# Editing a nanobody against a bacterial mRNA interferase

Target, a bacterial mRNA interferase: MSRVREAPIAPAVRRRGEIWFADLDPIVGREQAGRRPVLIISDDTFSNGPADLVIVCPMTSTLRPIRSFVVIAPPEGGVTVPSAIMCHQVRTISVKRLIERWGAVSGATQQKVSDIVRILIP

Starting nanobody, numbered sequentially along the chain: QVQLQESGGGLVQPGGSLRLSCAASGFTFSSDIMNWVRQAPGEGREWVSSITARDGTTYYADSVKGRFTIARDNVKNTLYLLMDSLKSDDTAVYYCARQAGPYAFKFSFFGSWGQGTQVTVSS

A model of the two together, with the target as the first chain:
């Protein structure tokens, strides 16, 4: 009798809950543009898999009272000022757009982002 | 031309209070997030507090929560920091800083800083 064994996971280069500075240019239309941090929300297996893709929420330093914004404050995520995760701007990007890891958010922040994304994509 | 002028620093004993002010000109003060940032001797800059433009939502570093209060007066174009229960660890130069636009995630992205006001907490 055999059980399917997961292959040993090499140390993940990209992990769910990490904040990475990323180059989101060029864009088309109203996509969120520019070099900015993004929160990785996809699971580690997908994020390090052969598709070379991650699912992210981009961040902005413009703080608005919008329900789909989750604000983090230093030192969380490697930001140096309060910054907002834009949960409504969820998108898939190439891993090649990732430039530099800034840090990671707490489990509570990950849960809050997940809850908001789930509401927006029921 | 953007100008930010801090004032109100000084020498105070532990447990004391100070109120810092920052007079702003040369930009639409009411439209931007404003920040207090401090730098202790021999250390890097540390974010202290922010206040948003529209709804006046406030944010504080964990090290100052419950002791410091940020406020803005959009009529006088003045930012304030009320500092209570001061500790020796609060000794620093305090800077007023303008945060404009959606890309200002780190201090290196800020374009407008005051010259700072010294706060010294010593018995």
């Amino acid at each position: 009798m055999s059980r399917v064994r997961e292959a040993p996971i090499a140390p993940a280069v990209r992990r769910r809950g990490e904040i990475w500075f990323a180059d989101l240019d060029p864009i088309v239309g109203r996509e969120q543009a520019g070099r900015r941090p993004v929160l990785i929300i996809s699971d580690d297996t997908f994020s390090n898999g052969p598709a070379d893709l991650v699912i992210v929420c981009p961040m902005t330093s413009t703080l608005r009272p919008i329900r789909s914004f989750v604000v983090i404050a230093p030192p969380e995520g490697g930001v140096t000022v309060p910054s907002a995760i834009m949960c409504h701007q969820v998108r898939t990007i190439s891993v090649k757009r990732l430039i530099e890891r800034w840090g990671a958010v707490s489990g509570a922040t990950q849960q809050k982002v997940s809850d908001i994304v789930r509401i927006l994509i029921p | 031309q953007v100008q930010l002028q801090e004032s109100g620093g000084g020498l105070v004993q532990p447990g004391g209070s100070l109120r810092l002010s920052c007079a702003a000109s040369g930009f639409t003060f009411s439209s931007d997030i404003m920040n207090w940032v401090r730098q202790a001797p021999g250390e890097g800059r540390e974010w202290v507090s922010s206040i948003t433009a529209r709804d006046g939502t406030t944010y504080y570093a964990d090290s100052v929560k419950g002791r410091f209060t940020i406020a803005r007066d959009n009529v006088k174009n003045t930012l304030y920091l009320l500092m209570d229960s001061l500790k020796s660890d609060d000794t620093a130069v305090y800077y007023c800083a303008r945060q404009a636009g959606p890309y200002a995630f780190k201090f290196s992205f800020f374009g407008s800083w005051g010259q700072g006001t010294q706060v010294t907490v010593s018995s």

All structures and binding outcomes here are computed predictions, not measurements.

## T52M+G101S

T52M+G101S is predicted to bind worse than the starting design, which remains the parent. In CDR2, M52 rests against target L63 as T52 does. In CDR3, however, S101 loses glycine's backbone hydrogen bonds to target S61 and T62. The loop may need glycine's flexibility, although neither edit is tested alone.

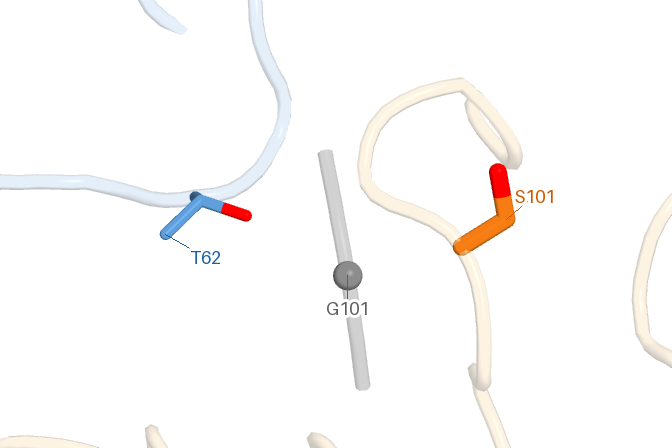
G101S near target T62, with the old side chain in gray, the new in orange and the target in blue. Dashes in these pictures mark polar contacts in a single prediction; the description keeps to bonds found in a majority of the models.

## F105Y+F107K

With F105Y+F107K in CDR3, predicted affinity decreases sharply. The parent's F105 nestles among target R36, P37, M59, T60, S61, S83 and W102, while its F107 covers target T80 and V81. The variant cannot be placed reliably, so a dislike of added polarity is only an inference.

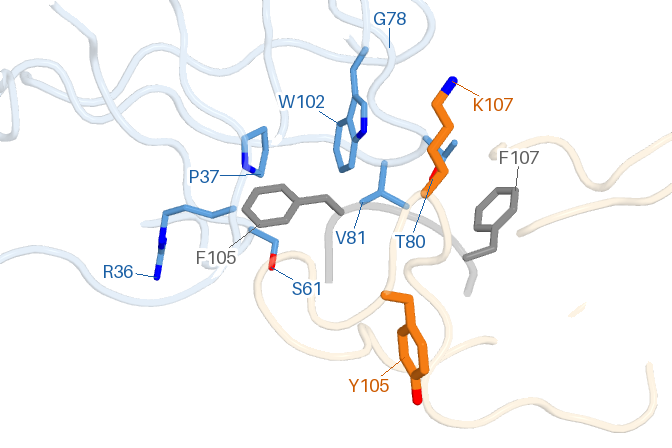
F105Y+F107K laid onto the parent's pose, with target R36, P37, S61, T80, V81 and W102.

## Y103L

Y103L in CDR3 is computed to be favorable and becomes the parent. Leucine keeps the contact with target R36 and the backbone hydrogen bond to target S61, but gives up tyrosine's hydrogen bonds to target A33 and R36. Nearby bonds to target T80 also disappear. These losses do not explain the gain; perhaps the smaller side chain fits more easily.

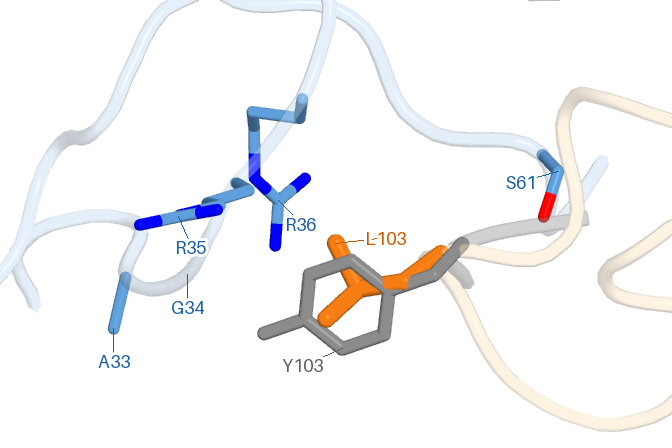
Y103L with target A33, G34, R35, R36 and S61.

## I33Q+T57I

Predicted affinity increases with I33Q+T57I, and both edits are carried forward. In CDR1, Q33 preserves the contact with target L63 and adds hydrogen bonds to the backbone of target S61 and L63. In CDR2, I57 reaches target P65, where threonine has no lasting contact. Either the amide's bonding or the added nonpolar contact could be responsible.

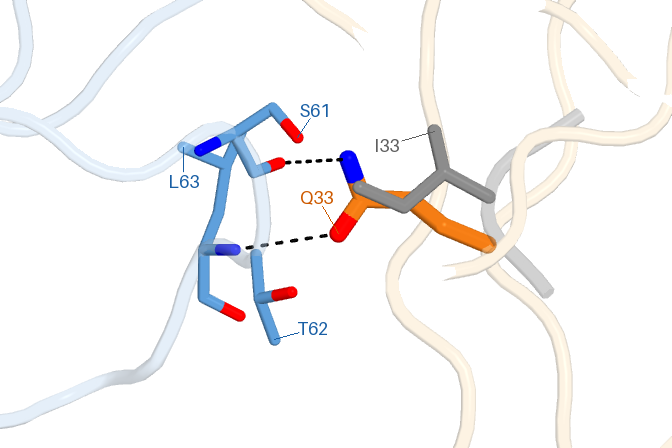
I33Q beside target S61, T62 and L63.

## S31D+P102D

S31D+P102D leaves predicted affinity about unchanged, so the parent stays. Position 31 in CDR1 has no stable target contact with either residue. In CDR3, D102 retains proline's backbone bonds to target S61 and adds a salt bridge to target R36. The cost of stripping water from the charges may cancel the benefit.

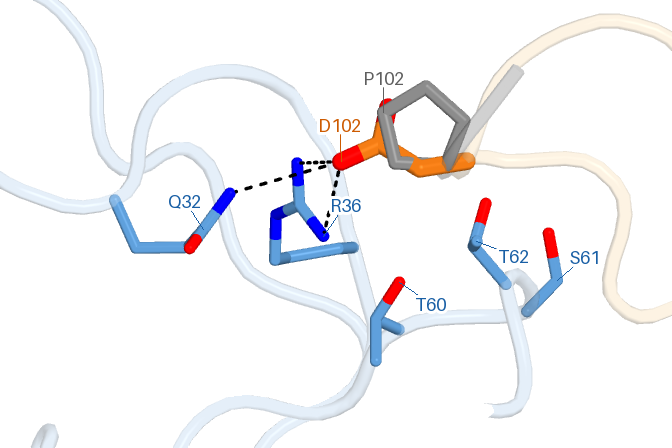
P102D with target Q32, R36, T60, S61 and T62.

## P102L

P102L is computed to be unfavorable. Leucine maintains the backbone bonds to target S61 and even adds contact with target T62, so the contacts do not explain the decline. Proline's ring may help hold CDR3 in shape, a role leucine cannot fill.

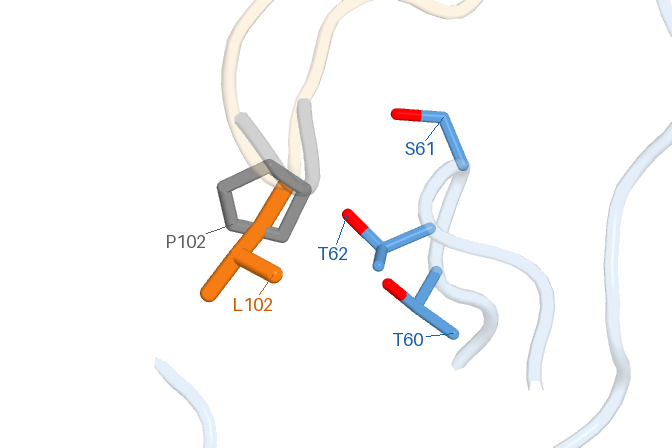
P102L beside target T60, S61 and T62.

## D55A+A100V

D55A+A100V is predicted to bind better and becomes the parent. In CDR2, A55 gives up aspartate's contact with target P65, and CDR3 position 100 has no steady partner before or after. A close approach between binder R54 and target R64 disappears, as does binder K106's contact with target W102. Less repulsion between the arginines may explain the gain, but neither edit can be credited alone.

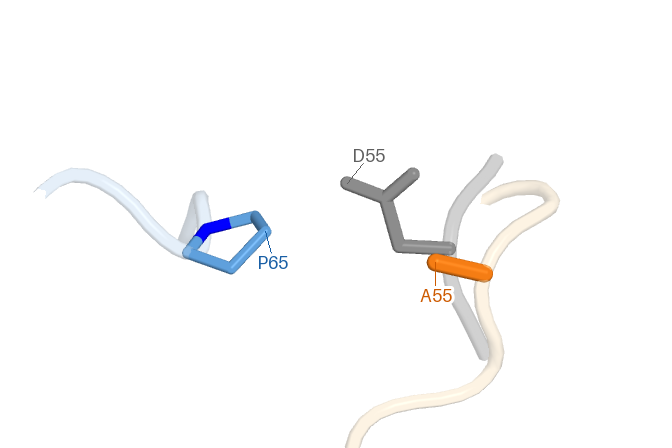
D55A near target P65.

## P102V+F105E

P102V+F105E in CDR3 is computed to be strongly unfavorable. V102 touches target R36 but loses the backbone bonds to target S61, E105 holds none of phenylalanine's contacts, and the binder shifts position. A carboxylate probably makes a poor substitute for an enclosed aromatic ring.

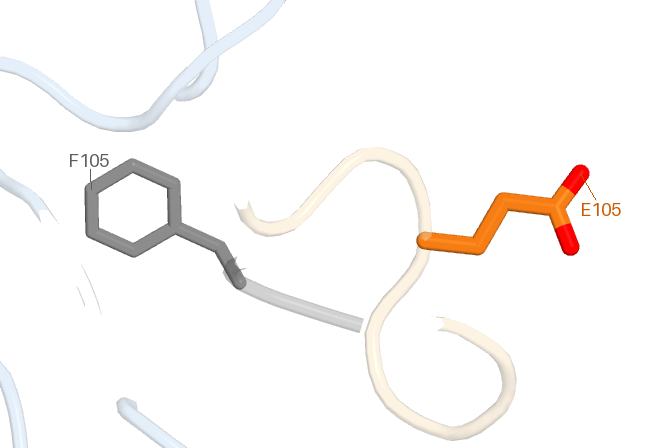
F105E with the parent laid onto the new pose, and no target residue near enough to draw.

## F29V+P102D

Predicted binding is essentially the same with F29V+P102D, and the edits are not kept. Neither residue at CDR1 position 29 engages the target steadily. D102 again pairs with target R36, showing that a new salt bridge need not improve a design.

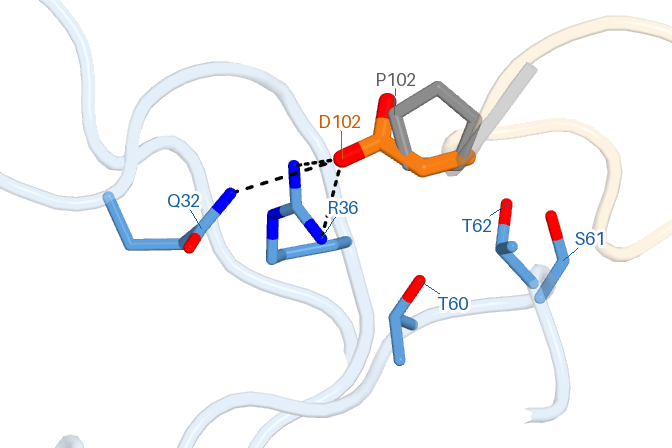
P102D among target Q32, R36, T60, S61 and T62.

## P102D+F107Y

For P102D+F107Y, predicted affinity decreases. D102 forms its usual salt bridge, while Y107 trades phenylalanine's contact with target V81 for packing and a backbone hydrogen bond at target T80. Since the earlier P102D variants are neutral, suspicion falls on tyrosine and the lost nonpolar contact.

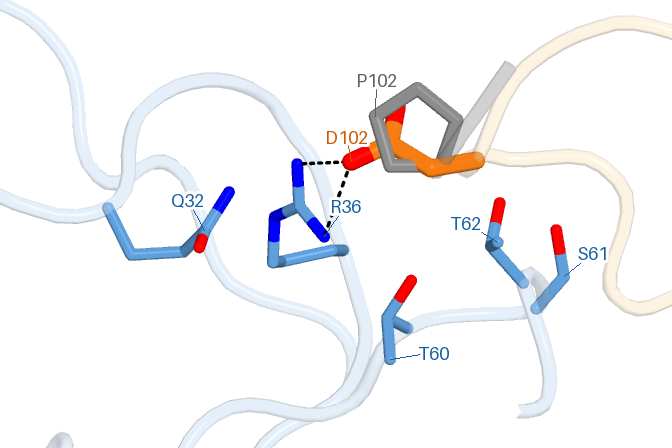
P102D in this variant, with target Q32, R36, T60, S61 and T62.

## Q33Y+T52I

Q33Y+T52I is predicted to bind far worse. Y33 lies against target T62 and L63 and still bonds to the latter's backbone, but lacks glutamine's hydrogen bond to target S61. I52 meets target L63 just as threonine does. The missing bond, or crowding by two larger side chains, may account for the drop.

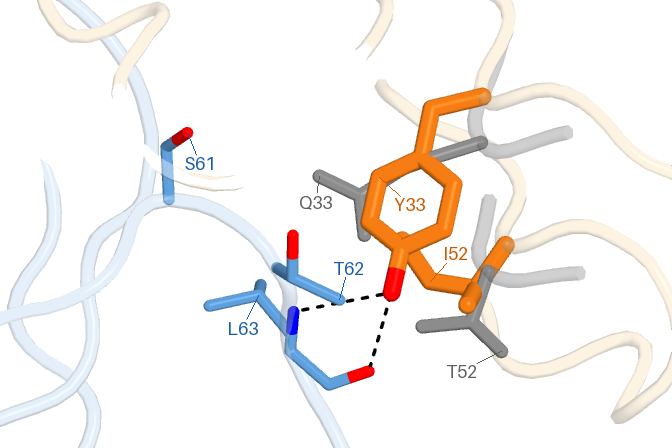
Q33Y+T52I around target S61, T62 and L63.

## Y59K+F107M

A large decrease in predicted affinity follows Y59K+F107M. In CDR2, K59 touches target P82 instead of tyrosine's partners, target L63 and V71. In CDR3, M107 leaves target V81 and makes a backbone bond to target T80. Both edits remove aromatic rings from nonpolar surfaces, which flexible chains probably cover less well.

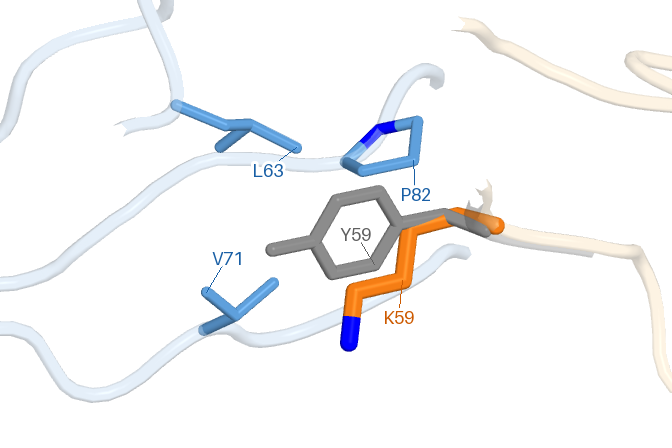
Y59K with target L63, V71 and P82.

## F110R

F110R in CDR3 is computed to be unfavorable. Phenylalanine leans on target V81, whereas arginine finds no lasting partner. Binder G101 also loses its bond to target S61, although binder Q99 gains bonds there. A charged side chain seems ill suited to this hydrophobic spot.

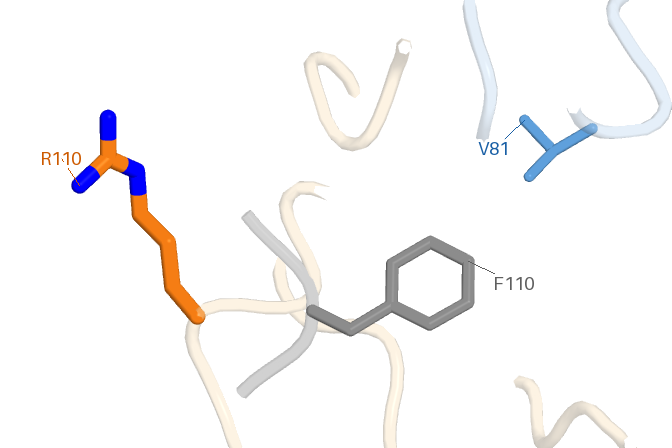
F110R near target V81.

## Q99W+P102S

With Q99W+P102S in CDR3, the nanobody is predicted to bind much worse. W99 settles against target V81, which glutamine only grazes, and S102 adds a hydrogen bond to target R36. However, binder Q33 loses its bond to the backbone of target S61. Tryptophan's bulk or the loss of proline's rigidity could be the cause.

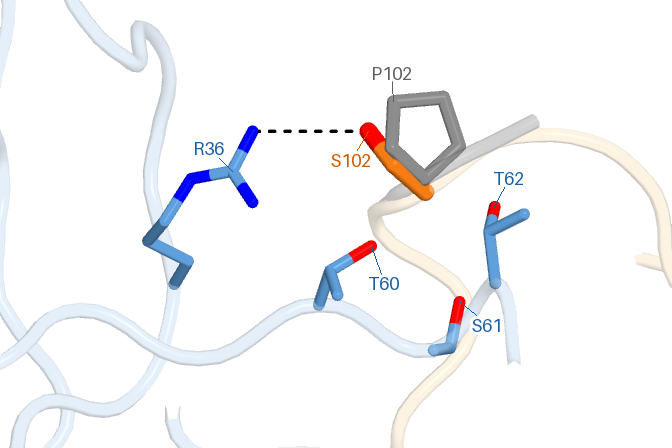
P102S with target R36, T60, S61 and T62.

## Q33I+F107Y

Predicted affinity decreases steeply with Q33I+F107Y. Restoring isoleucine keeps the contact with target L63 but removes glutamine's hydrogen bonds to the target backbone. Y107 bonds to target T80 and this time stays against target V81. That points toward the lost amide, though tyrosine may contribute.

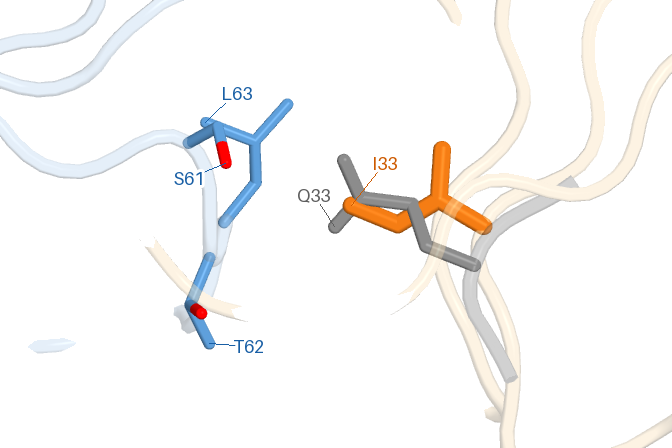
Q33I beside target S61, T62 and L63.

## S50T+F110R

S50T+F110R is predicted to bind worse. In CDR2, serine only brushes target P82, and threonine adds just a glancing contact with target L63. R110 again abandons target V81, and since F110R is unfavorable alone, it is the likelier cause.

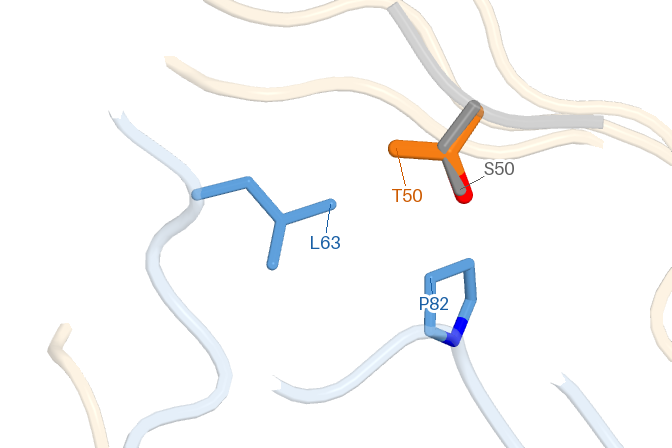
S50T near target L63 and P82.

## Q33T+P102D

The pair Q33T+P102D is computed to be unfavorable. T33 loses glutamine's hold on target S61 and L63, probably because it is too short, and binder T52 also parts from target L63. The salt bridge from D102 to target R36 returns but apparently does not compensate.

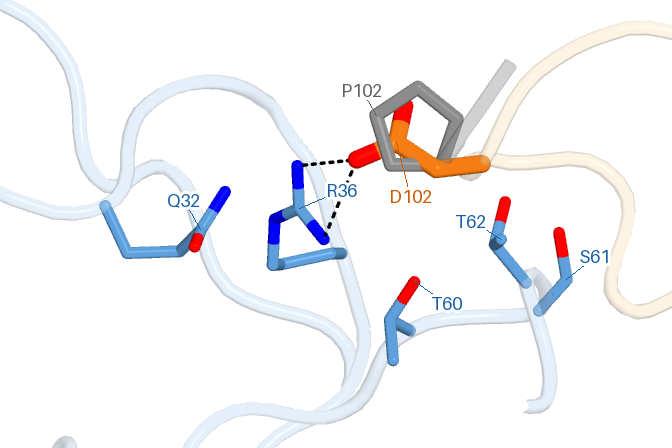
P102D alongside target Q32, R36, T60, S61 and T62.

## The final design and what this target wants

The best design carries I33Q+D55A+T57I+A100V+Y103L. It is predicted to bind far better than the start, with a confidently modelled interface.

Final sequence: QVQLQESGGGLVQPGGSLRLSCAASGFTFSSDQMNWVRQAPGEGREWVSSITARAGITYYADSVKGRFTIARDNVKNTLYLLMDSLKSDDTAVYYCARQVGPLAFKFSFFGSWGQGTQVTVSS

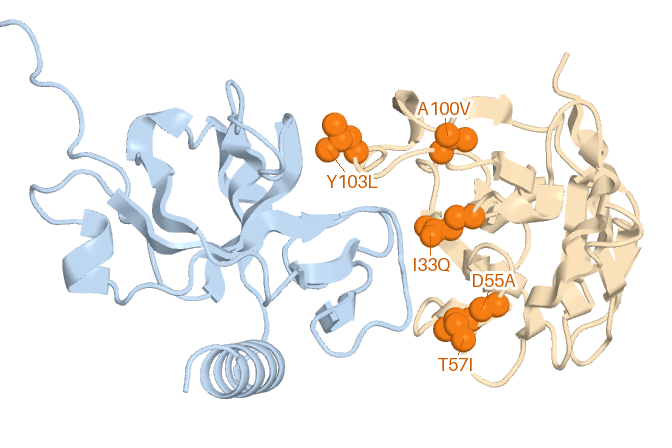
The final complex, with the target in pale blue, the binder in pale orange and the changed side chains as orange spheres.

The predictions favor a binder that hydrogen-bonds to the target's S61 to L63 stretch. The CDR3 backbone from G101 to A104 gathers around target S61, and glutamine at binder position 33 reaches the target backbone. Variants with tyrosine, isoleucine or threonine in place of that glutamine all fare worse, though each carries a second edit. In the loop, glycine at 101, proline at 102 and leucine at 103 are the supported choices, with aspartate tolerated at 102.

Around this polar center, the predictions favor nonpolar cover. Binder F105 fills the site lined by target R36, P37, M59 and W102, and binder F107 and F110 meet target V81. Binder Y59 spans target L63 and V71, T52 also touches target L63, and framework W47 lies over target A73, P74 and P82.

The predictions argue against replacing the rings at binder positions 59, 105, 107 and 110 with charged side chains, and possibly against positive charge near target R64. An extra contact is not enough to justify an edit: no variant with a salt bridge to target R36 improves predicted binding, while Y103L improves it despite shedding hydrogen bonds.